# Nanobody substitutions against a plant nuclear transport protein

A methionine on the target's N-terminal helix sat at the centre of the site, surrounded by side chains from the nanobody's framework, CDR1 and CDR3. The target was a protein from Pentapetalae plants with a predicted role in nuclear transport, and the sequence used may be only one domain of it. All structures and outcomes were computed, and none was confirmed by experiment.

Target: MEEQAEMVGRAFVDHYYHLFDTERASLSSLYQPTSMLSFEGQKIFGVDDITSKLNQLPFDQCKHLISTIDSQPSSPTGGIVVFVSGSLQLPGEEHHLRFSQMFHLIPTPQGSFFLQNDIFRLNYG

Starting nanobody: QVQLVESGGGLAQAGGSLRLSCAASGRTESISMMAWFRQPPGKEREFVAAGNSYTGSTYYADSVKGRFTISRDNAKNTVYLQMNSLKPEDTAVYYCAALEMQPGGGIVVKIYWGQGTQVTVSS

In silico complex, binder last:
């Protein structure tokens, strides 16, 4: 349980930000109709609306620089909570934006994981 | 099917060094991450270090940062753990693990484990 959370959480984070930074439209494959995103306090439900929100963000050609990853099993049934801290590097900007993000991964009956909950915050201080 | 074989364990003095190897064989194309875990005597298995096979990103437990280095030879599908400045508390059975991750209705995962190699650090 804990070993799975450690390995899956880190691999997922690498995969998520690689897609976000290089092929953001492909992030839709990680969400389901039951998924929820909180972005700076705005709650967005379902894969279509979440994908639309993410694609409209003014983070074109951004690079996520990861500082820390913490992963925990969320329950005996196999869910994984992942907490990330890091910074966003935008083209032409000297100052990086600090961020925190929480992912809750839920196993499917087919043995994969999807994003049930996603919470993103820019850290201003 | 992936098989993992660890080697390089043994006895060391405090302050010494050891280098562990983990060779992966079989269908390794989908291995996204390789990692080291350890089980100290009487304790649960704990994370040590991990390396992402595609991005090159590395991760370390706080207790080993600055002392241990994970690296890999992609051509040989082998991951290494260079263990420097060894302490008696590093005594454990060290396990190699590999994560297979594929797209498919989210992400599909499978974890493979080696049988472990003993590391003993005397004071």
């Amino acid at each position: 349980m804990e070993e799975q959370a450690e390995m899956v959480g880190r691999a997922f984070v690498d995969h998520y930000y690689h897609l976000f930074d290089t092929e953001r439209a492909s992030l839709s494959s990680l969400y389901q109709p039951t998924s929820m995103l909180s972005f700076e306090g705005q709650k967005i439900f379902g894969v279509d609306d979440i994908t639309s929100k993410l694609n409209q963000l003014p983070f074109d050609q951004c690079k996520h620089l990861i500082s820390t990853i913490d992963s925990q099993p969320s329950s005996p049934t196999g869910g994984i909570v992942v907490f990330v801290s890091g910074s966003l590097q935008l083209p032409g900007e000297e100052h990086h934006l600090r961020f925190s993000q929480m992912f809750h991964l839920i196993p499917t009956p087919q043995g994969s994981f999807f994003l049930q909950n996603d919470i993103f915050r820019l850290n201003y201080g | 099917q992936v098989q993992l074989v660890e080697s390089g364990g043994g006895l060391a003095q405090a302050g010494g060094s050891l280098r562990l190897s983990c060779a992966a064989s079989g269908r390794t194309e989908s291995i996204s991450m390789m990692a080291w875990f350890r089980q100290p005597p009487g304790k649960e298995r704990e994370f040590v270090a991990a390396g992402n096979s595609y991005t090159g990103s590395t991760y370390y437990a706080d207790s080993v940062k600055g002392r241990f280095t994970i690296s890999r030879d992609n051509a040989k599908n082998t991951v290494y753990l260079q263990m420097n400045s060894l302490k008696p508390e590093d005594t454990a059975v060290y396990y190699c693990a590999a994560l297979e991750m594929q797209p498919g209705g989210g992400i599909v995962v499978k974890i493979y484990w080696g049988q472990g190699t003993q590391v003993t650090v005397s004071s």

Residues were numbered sequentially along each chain, without an antibody numbering scheme. In the starting model, binder M33, A35, F37, F47, A97, L99 and I111 lay along the helix bearing that methionine, target M7. Binder R45 formed a salt bridge with target E3, CDR2 hydrogen-bonded to target D14, and CDR3 reached the target strand carrying S112 and F113. Each mutant was built on the running best and compared with it.

Mutant 1. Y59D+G106D+I111L was a poorer predicted binder than the starting design and was dropped. Binder Y59, in CDR2, had rested against target R10, D14 and I69 and hydrogen-bonded to D14. In CDR3, G106 had grazed target S29, S112 and F113, while I111 had met target Q4 and M7. The mutant could not be placed reliably, so its contacts were unknown. Exchanging an aromatic ring for a carboxylate beside target D14 may have cost packing and added repulsion, but no substitution was isolated.

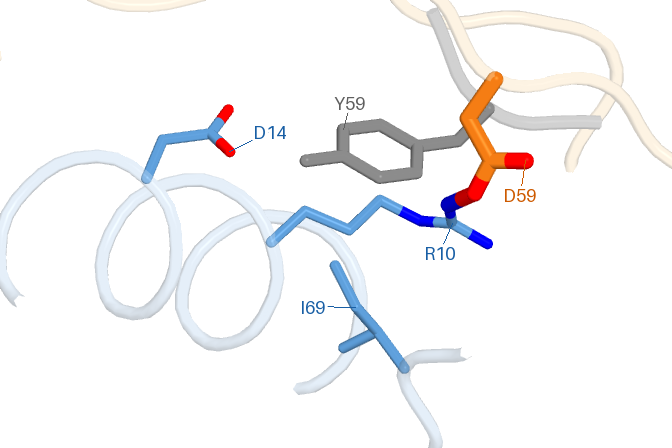
Binder Y59D beside target R10, D14 and I69, with the old side chain in gray, the new one in orange and target residues in blue. Here and below, any dashes link polar atoms that lie close in one sampled model; the discussion ignores those that don't recur across predictions.

Mutant 2. With M33L, predicted affinity rose, and this mutant became the running best. The CDR1 methionine had touched target M7, R10 and A11, whereas the leucine touched only M7. Binder L99 picked up target A11, and binder A35 lost target M7. These contacts did not explain the gain. Leucine is similarly hydrophobic but less flexible than methionine, which may have suited the tight space against the helix.

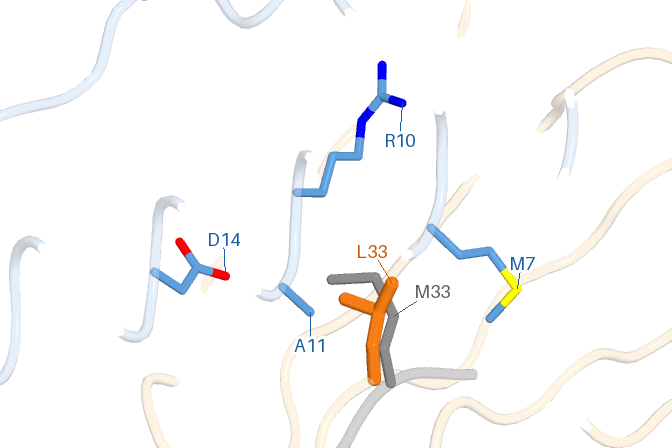
Binder M33L with target M7, R10, A11 and D14.

Mutant 3. The CDR3 combination M101L+V108T+V109P was predicted to be damaging and was not kept. Binder M101 had lain against target A11 and H15, but L101 only brushed A11, and binder L99 lost that alanine too. V108 had contacted target S112, while T108 sat loosely near target G111 and S112. P109 retained the valine's contacts with target V8 and F113. Thinner coverage of the helix was a plausible cause, though it could not be assigned to one substitution.

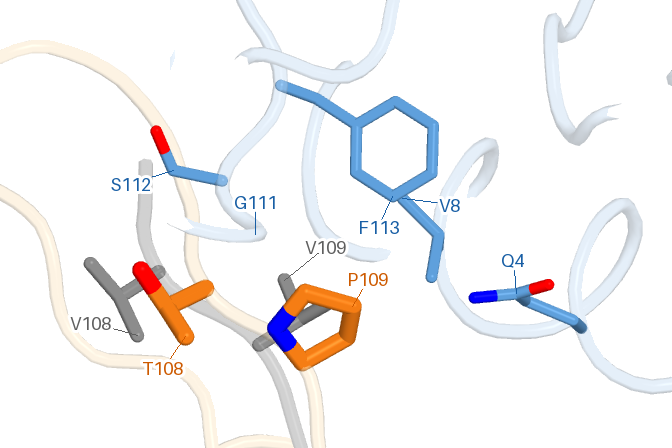
Binder V109P and V108T with target Q4, V8, G111, S112 and F113.

Mutant 4. Predicted affinity fell sharply with G105Y+I107W+V109Y, and the M33L design remained the running best. Binder G105 had made a backbone hydrogen bond to target S112. I107 had leaned on target F12 and paired its backbone with target F113, and V109 had fitted against target V8 and F113. No dependable arrangement emerged for the mutant. The added aromatic rings may have been too bulky for a stretch of CDR3 that ran so close to the target.

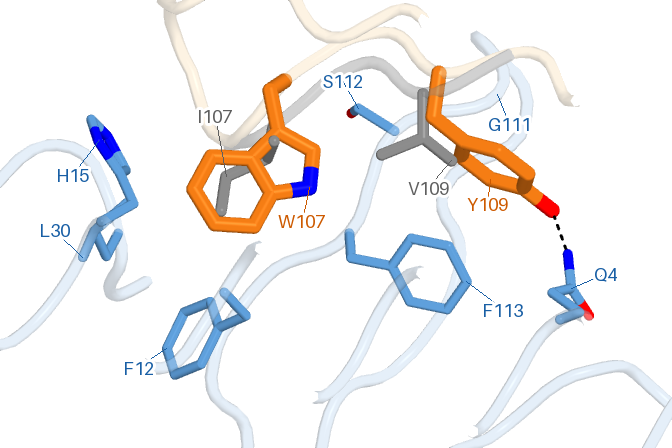
Binder I107W and V109Y with target Q4, F12, H15, L30, G111, S112 and F113.

Mutant 5. P103M+G105S+V108T improved the modelled interface and was carried forward. Binder P103, in CDR3, had made no consistent contact, whereas M103 reached target F12, H15 and L30. S105 lost the glycine's backbone hydrogen bond to target S112, and both it and T108 made only glancing contact. Elsewhere, binder M101 gained target V8 and F12, binder L33 gained target R10, and binder L99 lost target A11. A long, flexible side chain filling a largely hydrophobic patch was the likeliest explanation, although P103M was not tested alone.

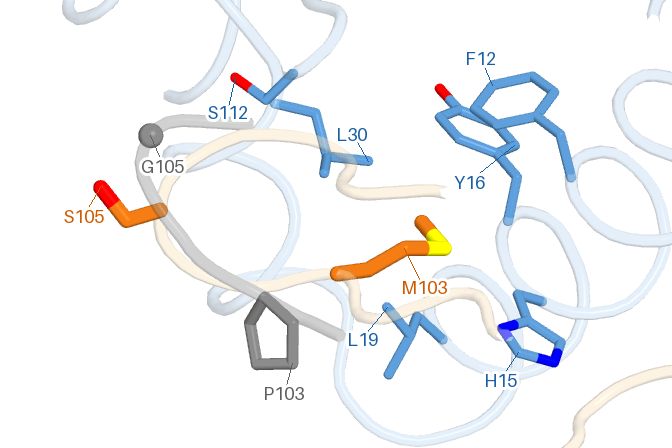
Binder P103M and G105S with target F12, H15, Y16, L19, L30 and S112.

Mutant 6. S32P+L33I+Y59F was a much poorer predicted binder and was discarded. In CDR1, S32 had just reached target H15, and L33 by now covered target M7, R10 and A11. Binder Y59 had made its usual contacts with target R10, D14 and I69. The mutant's position on the target was uncertain. Phenylalanine lacks the hydroxyl that probably bonded to D14, and proline next to a β-branched isoleucine may have reshaped CDR1. These effects could not be separated.

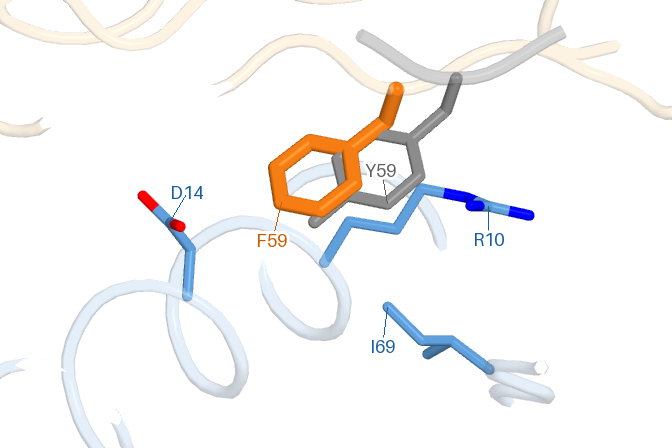
Binder Y59F with target R10, D14 and I69.

Mutant 7. L33D decreased predicted affinity, so the leucine stayed. The aspartate kept target A11 but lost M7 and R10, and its negative charge came close to that of target D14. Binder S32 gained a hydrogen bond to target H15, and binder R45 and L99 gained packing against target E3 and A11 respectively, without making up the difference. Lost hydrophobic contact and charge repulsion probably both contributed.

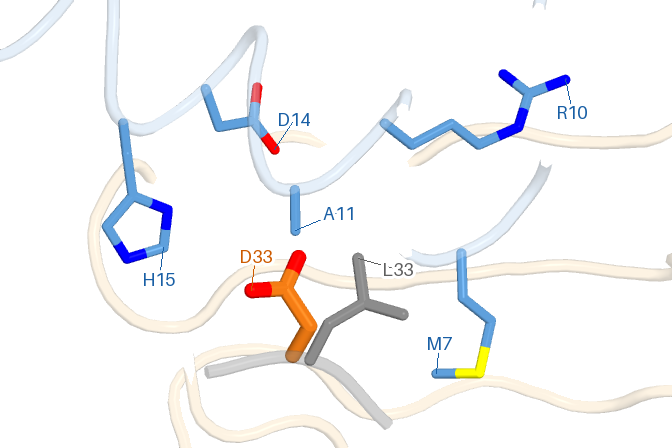
Binder L33D with target M7, R10, A11, D14 and H15.

Mutant 8. The modelled interface deteriorated greatly with L33V+G104L+I111K, which was set aside. The shorter V33 reached only target A11. Binder G104 had made a backbone hydrogen bond to target S29, which L104 merely skimmed. K111 hydrogen-bonded to target Q4 but gave up the isoleucine's packing against Q4 and M7. Binder Y59 also lost its hold on target D14, and binder F47 lost target R10, despite new contacts from binder S32, M103 and I107. Uncovering M7 from two sides while releasing D14 may have accounted for the size of the drop.

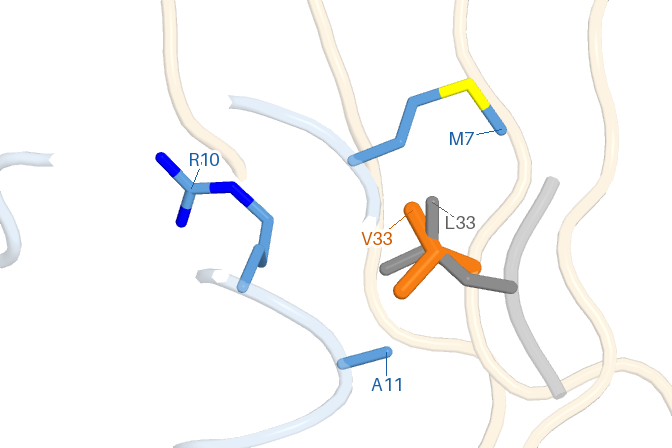
Binder L33V with target M7, R10 and A11.

Mutant 9. V109P alone was predicted to be tolerated, with no clear change, and the running best kept its valine. Proline, also compact and nonpolar, preserved the contacts with target V8 and F113. Binder T108 gained a hydrogen bond to target S112 and binder A35 regained target M7, while binder M101 lost target V8, F12 and H15. The gains and losses may have cancelled. The result suggested that proline alone had not caused the decline in mutant 3, although the background differed.

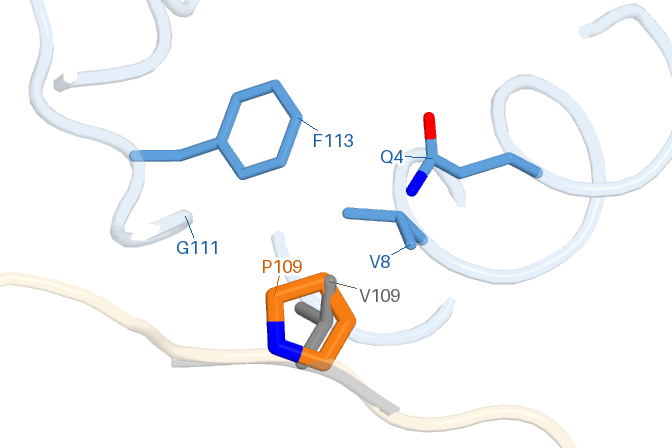
Binder V109P with target Q4, V8, G111 and F113.

Mutant 10. Predicted affinity fell with T108L, and the threonine was retained. Leucine sat more firmly against target S112 than threonine had, but the neighbouring binder I107 lost contact with target L105. A larger hydrophobic group probably gained little from a small polar serine and may have shifted I107 out of place.

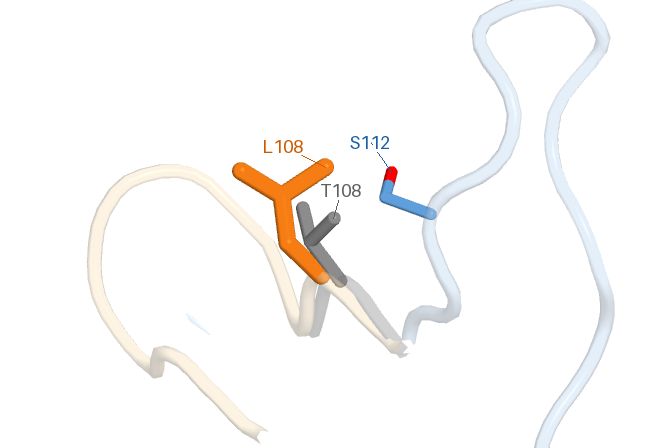
Binder T108L with target S112.

Mutant 11. L33I+T55S+Y59H was predicted to be damaging and was not adopted. I33 kept target R10 and A11 but missed M7. In CDR2, T55 had touched target D14, whereas S55 made no lasting contact. H59 contacted and hydrogen-bonded to target R10 but lacked the tyrosine's contacts with D14 and I69. Binder F47 lost target E6 and R10, while binder I107 gained target L115. As in mutant 8, the decline came with weaker coverage of both M7 and D14, though the individual contributions were unknown.

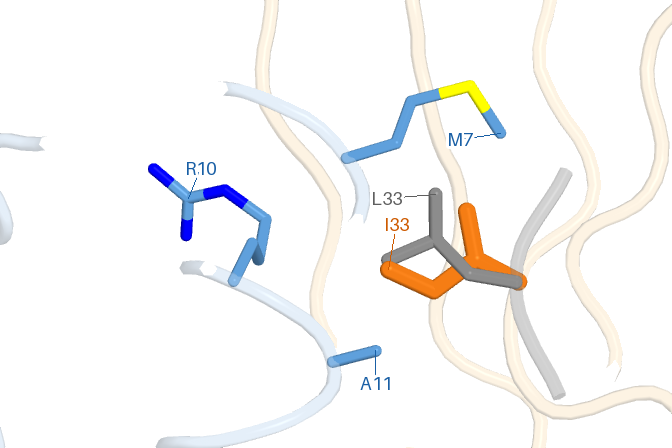
Binder L33I with target M7, R10 and A11.

Mutant 12. A97I+G104Y+S105R gave a poorer predicted binder and left the running best unchanged. Although larger, I97 made less contact with target M7 than the alanine had. Y104 lost the glycine's backbone hydrogen bond to target S29, and R105 formed one to that serine instead. Binder Y54, M103 and I107 gained contacts, but binder L33 lost target R10 and A11, and the salt bridge from binder R45 to target E3 broke. The added bulk in CDR3 may have shifted the nanobody on the helix.

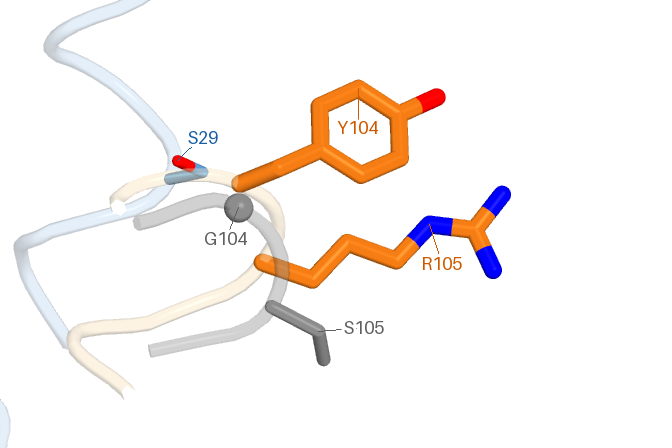
Binder S105R and G104Y with target S29.

Mutant 13. S105A left predicted affinity essentially unchanged and was not carried forward. Both side chains only grazed target S29 and S112, and no contacts changed elsewhere. The serine hydroxyl therefore seemed to contribute little.

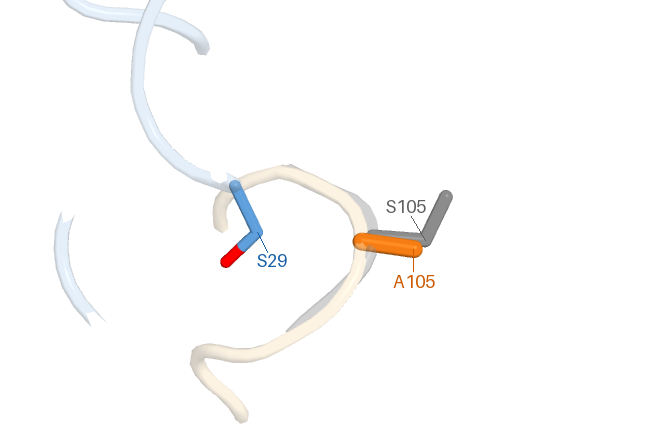
Binder S105A with target S29.

Mutant 14. T55V+T58L+M101L was predicted to be advantageous and replaced the running best. Valine, shaped like threonine but nonpolar, kept contact with target D14 and added H18. Binder position 58, also in CDR2, had no regular contact before or after. L101 held target A11, F12 and H15 while giving up V8. Binder S57 gained a hydrogen bond to target D14, and binder M103 extended to target Y16 and L19. Fuller coverage of this end of the helix probably helped, but no substitution was isolated. L101 was much better seated than in mutant 3, perhaps because M103 was now present.

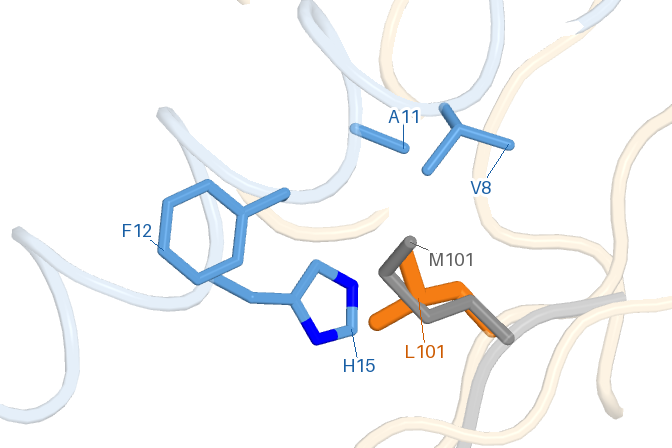
Binder M101L with target V8, A11, F12 and H15.

Mutant 15. With Y54R the modelled interface deteriorated, and the substitution was rejected. The CDR2 tyrosine had lain against target H15 and H18, whereas arginine found no stable partner, not even the acidic target D14. Binder L101 also lost target F12 and H15, and binder M103 lost target L19. The flat ring probably suited the histidines and helped hold the adjacent CDR3 residues in place.

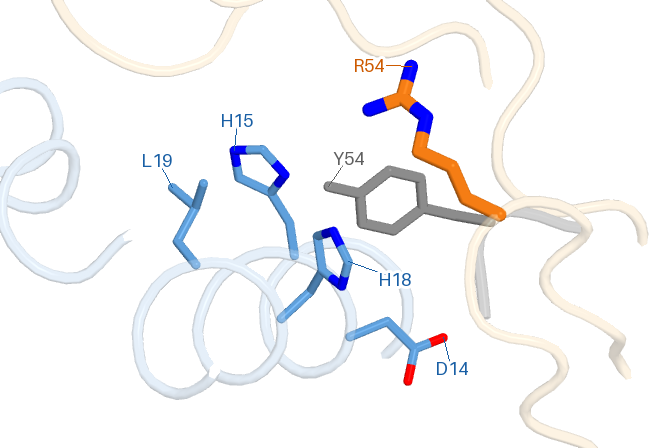
Binder Y54R with target D14, H15, H18 and L19.

Mutant 14 was the best design overall, carrying M33L+T55V+T58L+M101L+P103M+G105S+V108T. It was a far better predicted binder than the starting nanobody, and its interface was modelled with confidence.

Final nanobody: QVQLVESGGGLAQAGGSLRLSCAASGRTESISLMAWFRQPPGKEREFVAAGNSYVGSLYYADSVKGRFTISRDNAKNTVYLQMNSLKPEDTAVYYCAALELQMGSGITVKIYWGQGTQVTVSS

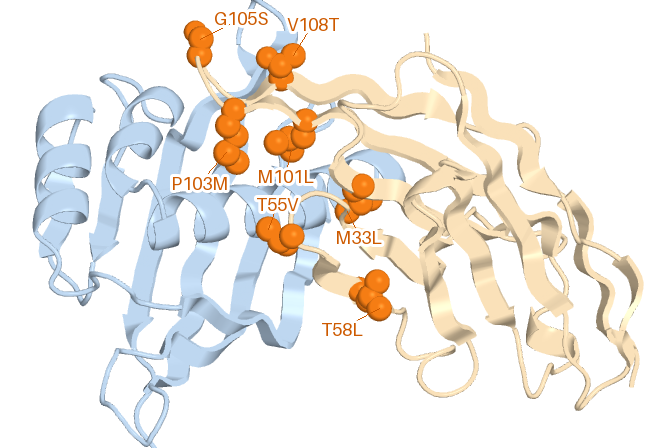
The final complex, with the target in pale blue, the binder in pale orange and side chains that differ from the start as orange spheres.

The predictions favored a nonpolar cover over target M7, V8 and A11, supplied by binder L33, F37, A97, L99 and I111, with binder R45 paired to target E3. Leucine was preferred at binder position 33. Further along the helix, the favored design placed binder L101 and M103 against the patch around target F12 and H15, and binder Y54 and V55 against target H18. Target D14 was met by neutral hydrogen-bonding groups from binder N52, S57 and Y59. At the strand, binder I107 paired its backbone with target F113, while position 109 accepted compact valine or proline and position 105 accepted serine or alanine.

The predictions disfavored a negative charge at binder position 33 beside target D14, arginine in place of binder Y54, and leucine at binder position 108. Every mutant that replaced binder Y59, or put a bulky residue at binder position 104 or 105, was also a poorer predicted binder, as was the one with aromatic rings at 107 and 109, though these substitutions were only tested in combinations.